# Substitutions in a minibinder against a predicted acyl dehydratase

The binder covers a stretch of β-strands and adjoining loops on a predicted acyl dehydratase from Bacteroidota, a surface where aromatic and aliphatic side chains lie among polar and charged ones. The starting design, a 66-residue minibinder, meets it with two helices and a C-terminal loop.

Target sequence: MNKFISKLNEGDTYHELFSYSQKDVDNFAEISGDKNPIHLDEVYASKSIFGRRIVHGYLGTSIFSKVFATNFPGEGTIYLKQDLKFLKPMYADQQYKAYFLVKDIRLNKHRALVLTEIFDSDATLVVSGEALIQNRNFII

Starting binder sequence: QEEQKELKAILKAIFNASSYLQELYDSNDDLSPSTQEAIQSYIQDLDRAMYKISKLVYADVDKAYV

This is the structural model for those sequences.
């Protein structure tokens, strides 16, 4: 019916549009302790090469963890490994697309190797990466 | 350089088409089961094409950051 799946297969794709607010960034700084002024202080950031505050890389990529646990494949996902390249900054209140493609399935261990990428609204690659996940409910 | 701009334009077109099909699927409650399945299949095809083309557009990105 919708994007809900019953089983994860090699070659399957998923995408999700998302955005983070500055409030989300502020909350992440508090929880994580990463209070680098590049994320929080507009005057400081305005003097940087970015020209404005930027979203924490790990907050931006937390969308991958959300998706694995909810929609692709869903409940029961164990996150085993993640490679990431932070190619361009992300900004609050801008729309991004999280993109997923299943590259490989290992049924005997219920594991999948999944391409994880983030694009901006102009289809510019912002984050590249790859995850290894395990899920006994959907990788069957 | 000119090739990269053309490939990026194609990538953006596919990127947008995939998003539009997803929106059509999500916003239309009256689609038949066969139409729903077809749209989901088309989204998959576009997303796989997006992956292949993005590899061409961003092939040198890994080199540029090293």
């Amino acid at each position: 019916m919708n994007k809900f799946i019953s089983k994860l297969n090699e070659g399957d794709t998923y995408h999700e549009l998302f955005s983070y607010s500055q409030k989300d960034v502020d909350n992440f700084a508090e929880i994580s302790g990463d209070k680098n002024p590049i994320h929080l202080d507009e005057v400081y950031a305005s003097k940087s090469i970015f020209g404005r505050r930027i979203v924490h890389g790990y907050l931006g990529t937390s969308i991958f963890s959300k998706v694995f646990a909810t929609n692709f494949p869903g409940e029961g996902t164990i996150y085993l490994k993640q490679d990431l390249k932070f190619l361009k900054p992300m900004y609050a209140d801008q729309q991004y697309k999280a993109y997923f493609l299943v590259k490989d399935i290992r049924l005997n261990k219920h594991r999948a190797l999944v391409l994880t990428e983030i694009f901006d609204s102009d289809a510019t690659l912002v984050v590249s990466g790859e995850a290894l996940i395990q899920n006994r409910n959907f990788i069957i | 350089q000119e090739e990269q701009k053309e490939l990026k334009a194609i990538l953006k077109a596919i990127f947008n088409a995939s998003s539009y099909l997803q929106e059509l699927y999500d916003s239309n409650d009256d689609l038949s089961p066969s139409t729903q399945e077809a749209i989901q299949s088309y989204i998959q095809d576009l997303d796989r094409a997006m992956y292949k083309i993005s590899k061409l557009v961003y092939a040198d990105v890994d080199k540029a950051y090293v």

All structures are computed, and each substitution's effect is inferred from the modelled interface rather than measured. Each mutant is made from, and compared with, the working design, meaning the best one so far.

## p.Gln40Phe

Predicted binding is improved by p.Gln40Phe, in helix 2. The glutamine hydrogen-bonds to the backbone of target Met1, whereas phenylalanine rests against target Asn2, Phe4 and Ile5. Binder Tyr25 and Gln36 also gain contact with target Phe4, and Gln36 hydrogen-bonds to target Lys3. The ring appears to suit the hydrophobic side chains of this N-terminal loop, and it enters the working design.

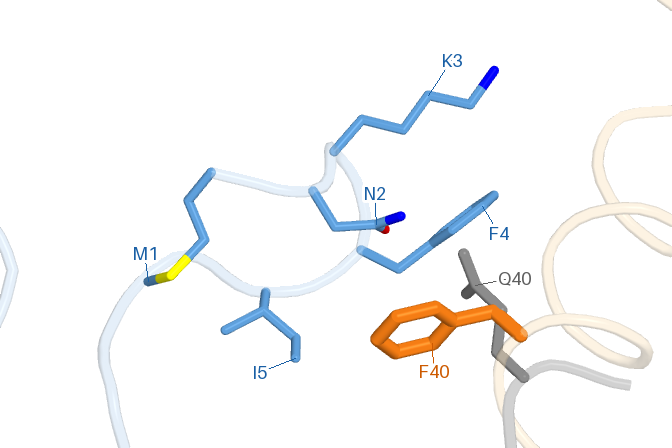
The p.Gln40Phe site, with the old side chain in gray, the new one in orange and target Met1 to Ile5 in blue. Throughout, dashed lines are the polar contacts of just the one model drawn; the text goes by what most predictions agree on, which may be fewer bonds.

## p.Met50Glu

The helix 2 mutant p.Met50Glu comes out behind in the prediction. Methionine lies against target Tyr99 and Phe119, and glutamate exchanges that packing for a salt bridge to target Lys97. The ion pair may not repay the cost of stripping water from a carboxylate beside aromatic rings. Methionine stays.

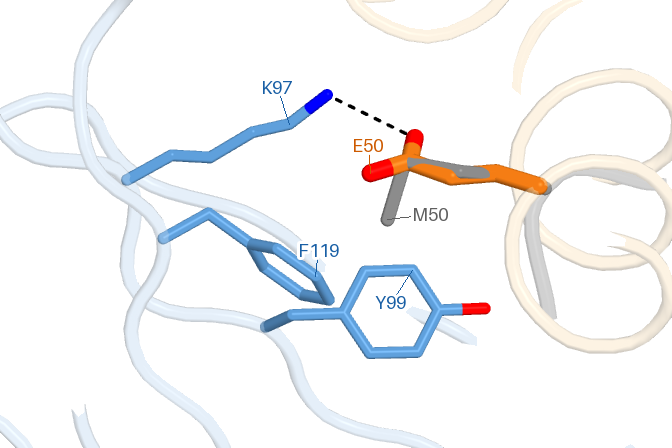
Substitution p.Met50Glu beside target Lys97, Tyr99 and Phe119.

## p.Lys8Val

With p.Lys8Val, in helix 1, predicted binding is greatly reduced. Lysine leans on target Ala123 and hydrogen-bonds to target Thr124, while valine makes no lasting contact, probably because it is too short to reach that loop. Elsewhere, binder Ser54 gains contact with target Phe119, and binder Met50 loses target Tyr99. Lysine is retained.

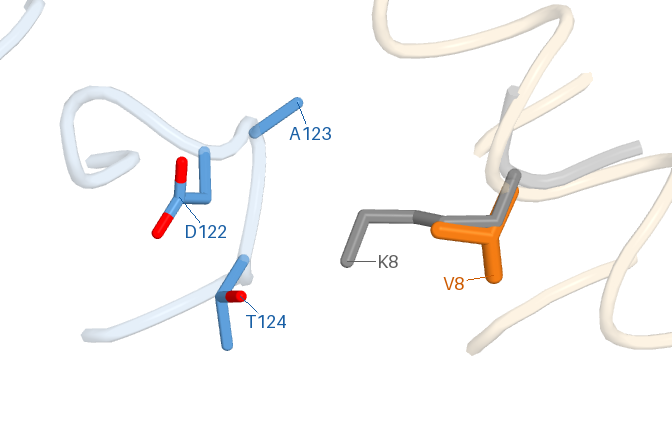
Substitution p.Lys8Val with target Asp122, Ala123 and Thr124.

## p.Tyr51Phe

Predicted binding is essentially unchanged by p.Tyr51Phe, in helix 2. Phenylalanine keeps the tyrosine's contacts with target Tyr99, Leu101 and Leu115 and adds target Phe100 and Glu117. Binder Phe15 gains packing against target Tyr99, and binder Gln22 a hydrogen bond to target His15, but binder Asp47 loses its hydrogen bonds to target Thr13 and Tyr99. These changes may cancel out, and the substitution is not adopted.

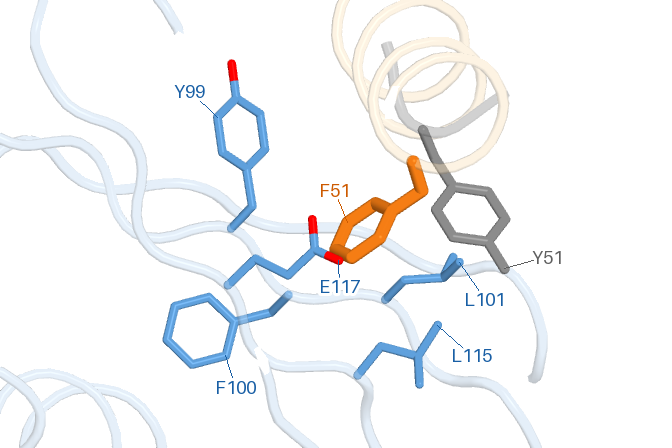
Substitution p.Tyr51Phe among target Tyr99, Phe100, Leu101, Leu115 and Glu117.

## p.Lys12Glu

The charge reversal p.Lys12Glu, in helix 1, falls far behind in the prediction. Lysine lies along target Asp122 and Ala123 and forms a salt bridge with the aspartate. Glutamate touches only the aspartate, presumably turning attraction into repulsion. The working design keeps lysine.

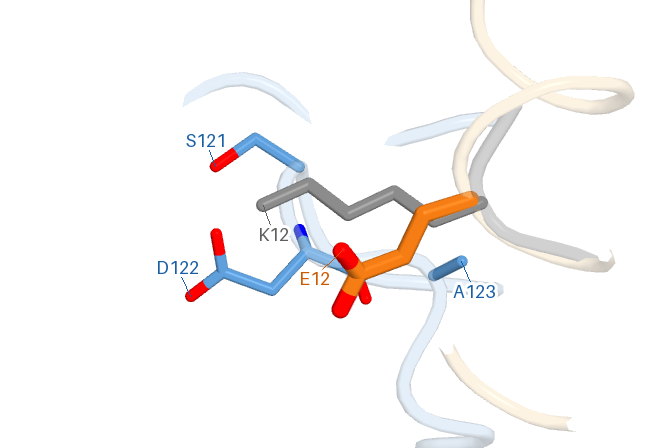
Substitution p.Lys12Glu near target Ser121, Asp122 and Ala123.

## p.Gln44Lys

In helix 2, p.Gln44Lys reduces predicted binding. Glutamine sits against target Thr13 and hydrogen-bonds to its backbone and side chain, whereas lysine only grazes it. Binder Gln36 and Glu37 also lose their contacts with the target's N-terminal loop. An amide can both donate and accept hydrogen bonds, which may explain why lysine, a donor only, is a poor replacement. Glutamine stays.

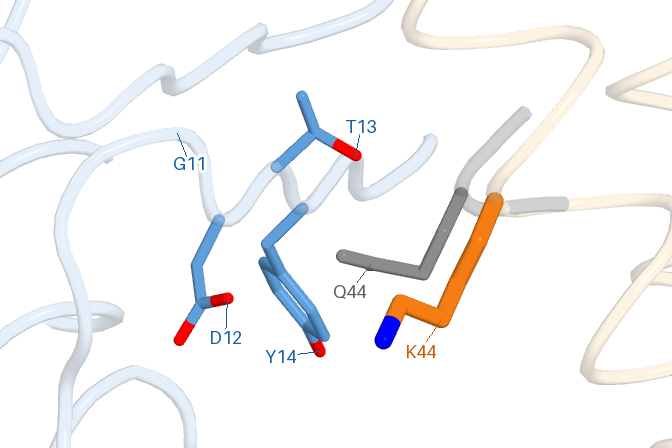
Substitution p.Gln44Lys alongside target Gly11 to Tyr14.

## p.Leu11Met

The mutant p.Leu11Met, in helix 1, comes out behind in the prediction and is set aside. Leucine touches target Ala123, and methionine reaches target Phe119 as well. However, binder Phe40 loses target Ile5, and binder Asp47 loses its hydrogen bond to target Thr13. These distant losses may outweigh the gain, though the local contacts do not explain them.

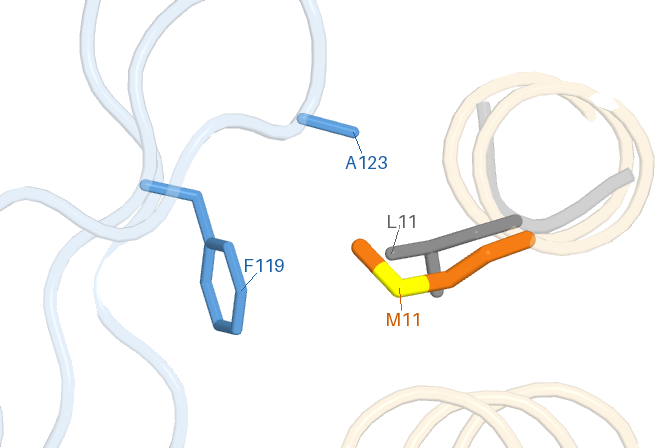
Substitution p.Leu11Met with target Phe119 and Ala123.

## p.Phe40Ile

Predicted binding is reduced by p.Phe40Ile. The ring's packing against target Asn2, Phe4 and Ile5 gives way to a glancing contact with target Met1. Nearby in helix 2, binder Gln36 loses target Lys3 and Phe4, and binder Glu37 loses target Phe4. The smaller, β-branched side chain seems unable to hold this loop against the helix, and phenylalanine remains.

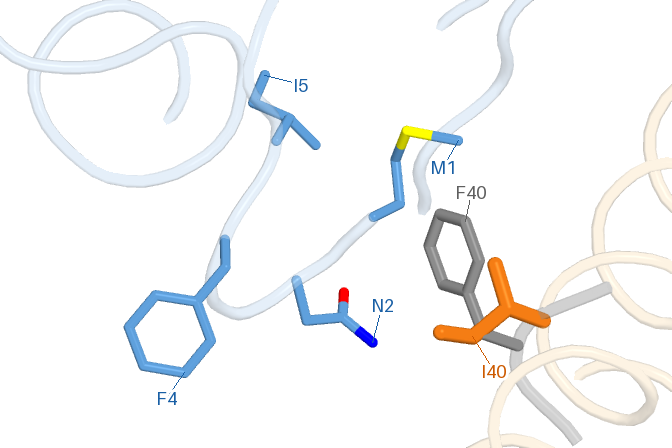
Substitution p.Phe40Ile near target Met1, Asn2, Phe4 and Ile5.

## p.Phe40Met

The mutant p.Phe40Met also trails the working design in the prediction. Methionine merely brushes target Lys3, giving up the ring's contacts, and binder Gln36 and Glu37 again disengage from the loop. Together with isoleucine, this suggests that hydrophobicity alone is insufficient and that a broad, rigid ring fits better. Phenylalanine is kept.

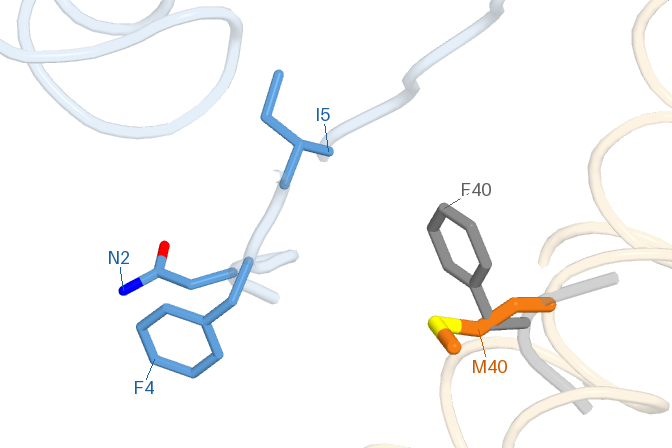
Substitution p.Phe40Met with target Asn2, Phe4 and Ile5.

## p.Tyr25His

With p.Tyr25His, in helix 1, predicted binding is reduced. Both rings contact target Phe4, but in the mutant binder Phe40 loses target Asn2 and Ile5, while binder Tyr65 gains target Phe50. The larger tyrosine may help seat the target's N-terminal loop against binder Phe40, and it stays in the working design.

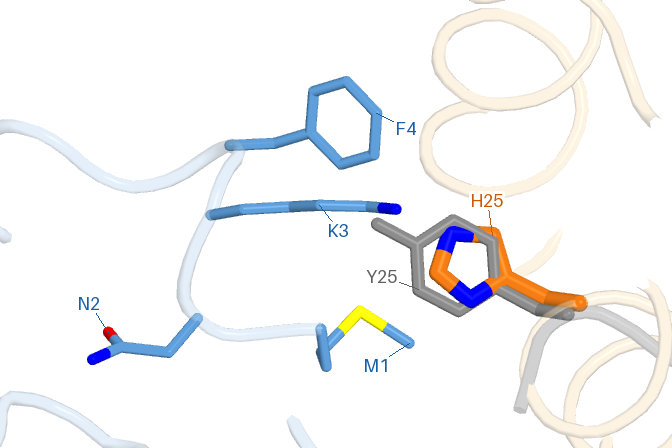
Substitution p.Tyr25His beside target Met1 to Phe4.

## p.Tyr58Ile

The helix 2 mutant p.Tyr58Ile comes out far behind in the prediction and is discarded. Tyrosine rests on target Thr124 and Leu125 and hydrogen-bonds to the backbone of target Ala123 and Leu125. The mutant cannot be placed reliably on the target, so its contacts are unknown. Isoleucine has neither the ring nor the hydroxyl, and the loss of either could contribute.

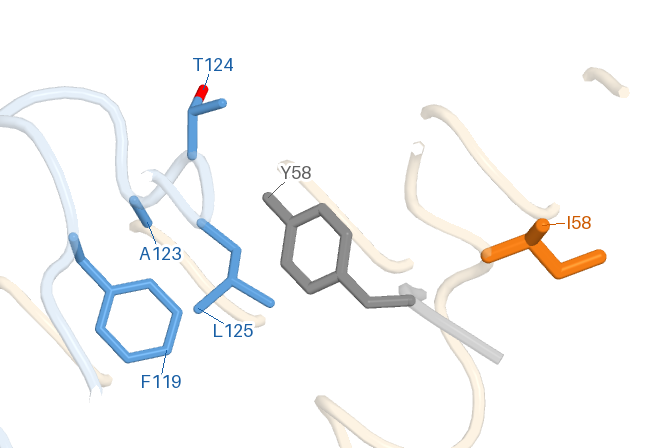
Substitution p.Tyr58Ile, laid onto the working design's pose, with target Phe119, Ala123, Thr124 and Leu125.

## p.Lys8Ile

Predicted binding is sharply reduced by p.Lys8Ile. Like valine, isoleucine finds no stable partner, forfeiting the lysine's contacts with target Ala123 and Thr124, although binder Ser54 again gains target Phe119. Both mutants suggest that this helix 1 position needs length and a polar tip. Lysine remains.

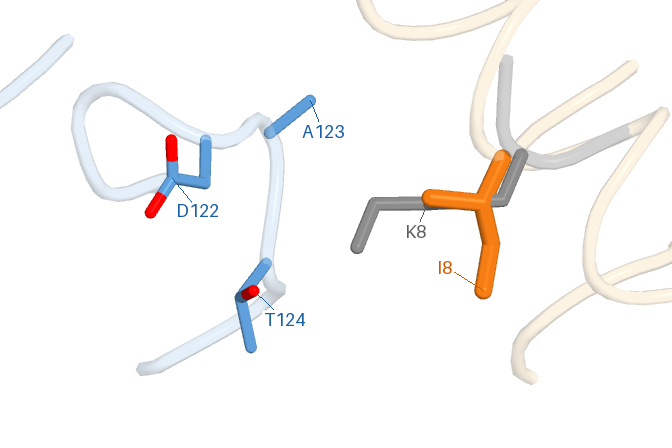
Substitution p.Lys8Ile near target Asp122, Ala123 and Thr124.

## p.Gln44Arg

The substitution p.Gln44Arg greatly reduces predicted binding. Arginine gives up the glutamine's hydrogen bonds to target Thr13 and brings a positive charge close to target Lys3. Binder Gln36, Glu37 and Phe40 lose their interactions with target Lys3, Phe4 and Ile5, respectively. Repulsion may compound the loss of the amide, which would explain why arginine fares worse than lysine. Glutamine is retained.

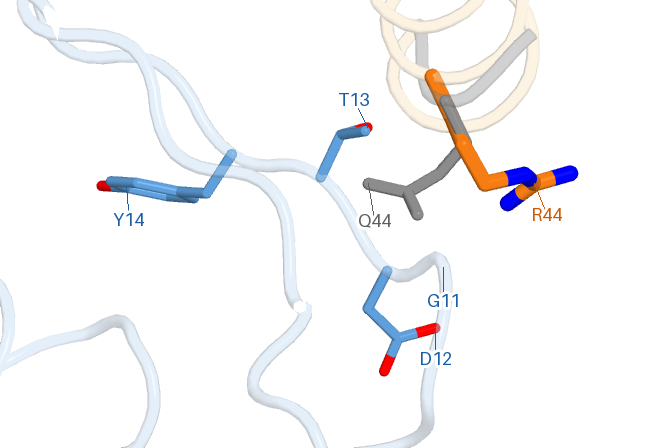
Substitution p.Gln44Arg alongside target Gly11 to Tyr14.

## p.Pro33Ala

Early in helix 2, p.Pro33Ala leaves predicted binding about the same. Proline and alanine each make only marginal contact with target Phe4, so there seems little to gain or lose in the exchange. The substitution is not carried forward.

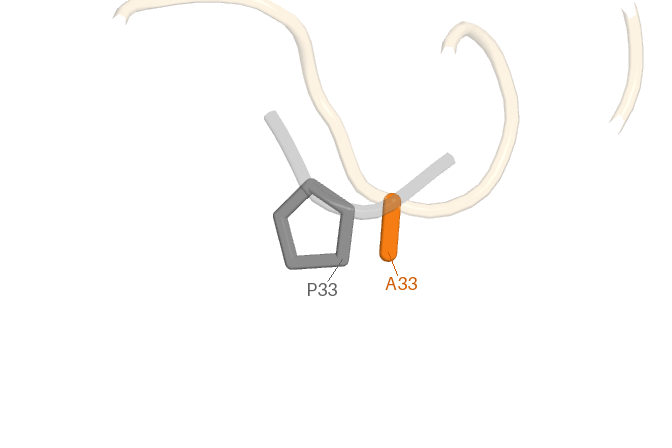
Substitution p.Pro33Ala, with no target residue close enough to be drawn.

## p.Pro33Glu

The mutant p.Pro33Glu comes out ahead in the prediction and becomes the working design. Where proline hardly reaches target Phe4, glutamate settles against it. No salt bridge appears, and replacing proline with alanine makes little difference, so the benefit probably comes from the longer side chain's reach.

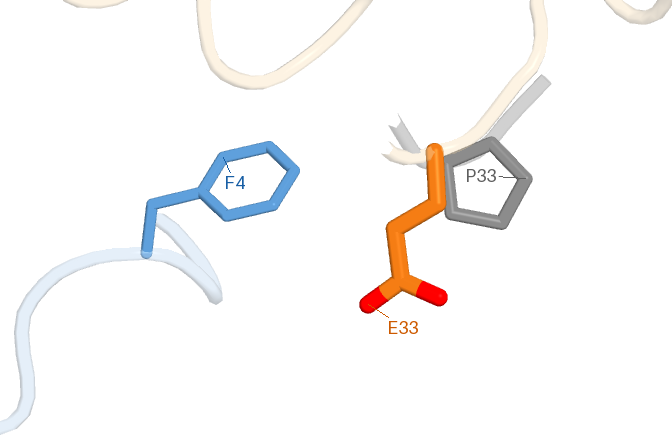
Substitution p.Pro33Glu beside target Phe4.

## p.Met50Gln

Predicted binding is improved by p.Met50Gln, which is carried forward. Glutamine keeps the methionine's contact with target Tyr99 but not with target Phe119, and binder Tyr51 loses target Tyr99. The contacts therefore do not explain the gain. The contrast with glutamate suggests that this helix 2 site accepts polarity more readily than negative charge, although the two mutants also differ at binder position 33.

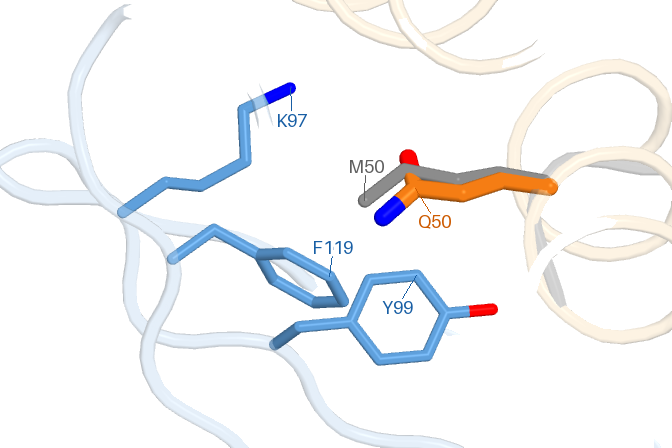
Substitution p.Met50Gln with target Lys97, Tyr99 and Phe119.

## p.Pro33Glu/p.Gln40Phe/p.Met50Gln

The best design overall carries p.Pro33Glu/p.Gln40Phe/p.Met50Gln. It comes out far ahead of the starting design in the prediction, and its interface is modelled with confidence.

Final binder sequence: QEEQKELKAILKAIFNASSYLQELYDSNDDLSESTQEAIFSYIQDLDRAQYKISKLVYADVDKAYV

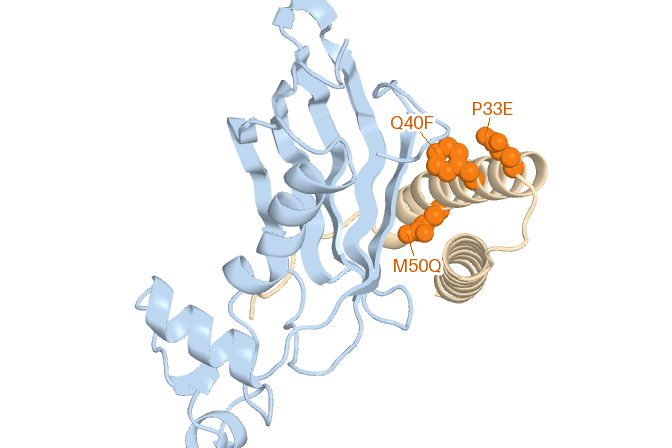
The final complex, with the target in pale blue, the binder in pale orange and the side chains that differ from the start as orange spheres.

## What the target wants from a binder

At the target loop spanning Asp122 to Leu125, the predictions favor long side chains that combine packing with a polar interaction: binder Lys8 and Tyr58 for hydrogen bonds, and binder Lys12 for a salt bridge. At the target's N-terminal loop, they favor an aromatic ring at binder position 40, supported by binder Tyr25 and by a side chain at position 33, such as glutamate, that reaches target Phe4. Along the strands, they favor neutral glutamines at binder positions 44 and 50, facing target Thr13 and Tyr99, while either tyrosine or phenylalanine serves at binder position 51.

The predictions argue against β-branched aliphatic residues at binder positions 8 and 58, negative charge at 12 and 50, positive charge at 44, and loss of the ring at 40. Methionine at 11 and histidine at 25 are also disfavored. An added contact does not by itself improve predicted binding, and needs to be weighed against what is lost elsewhere in the interface.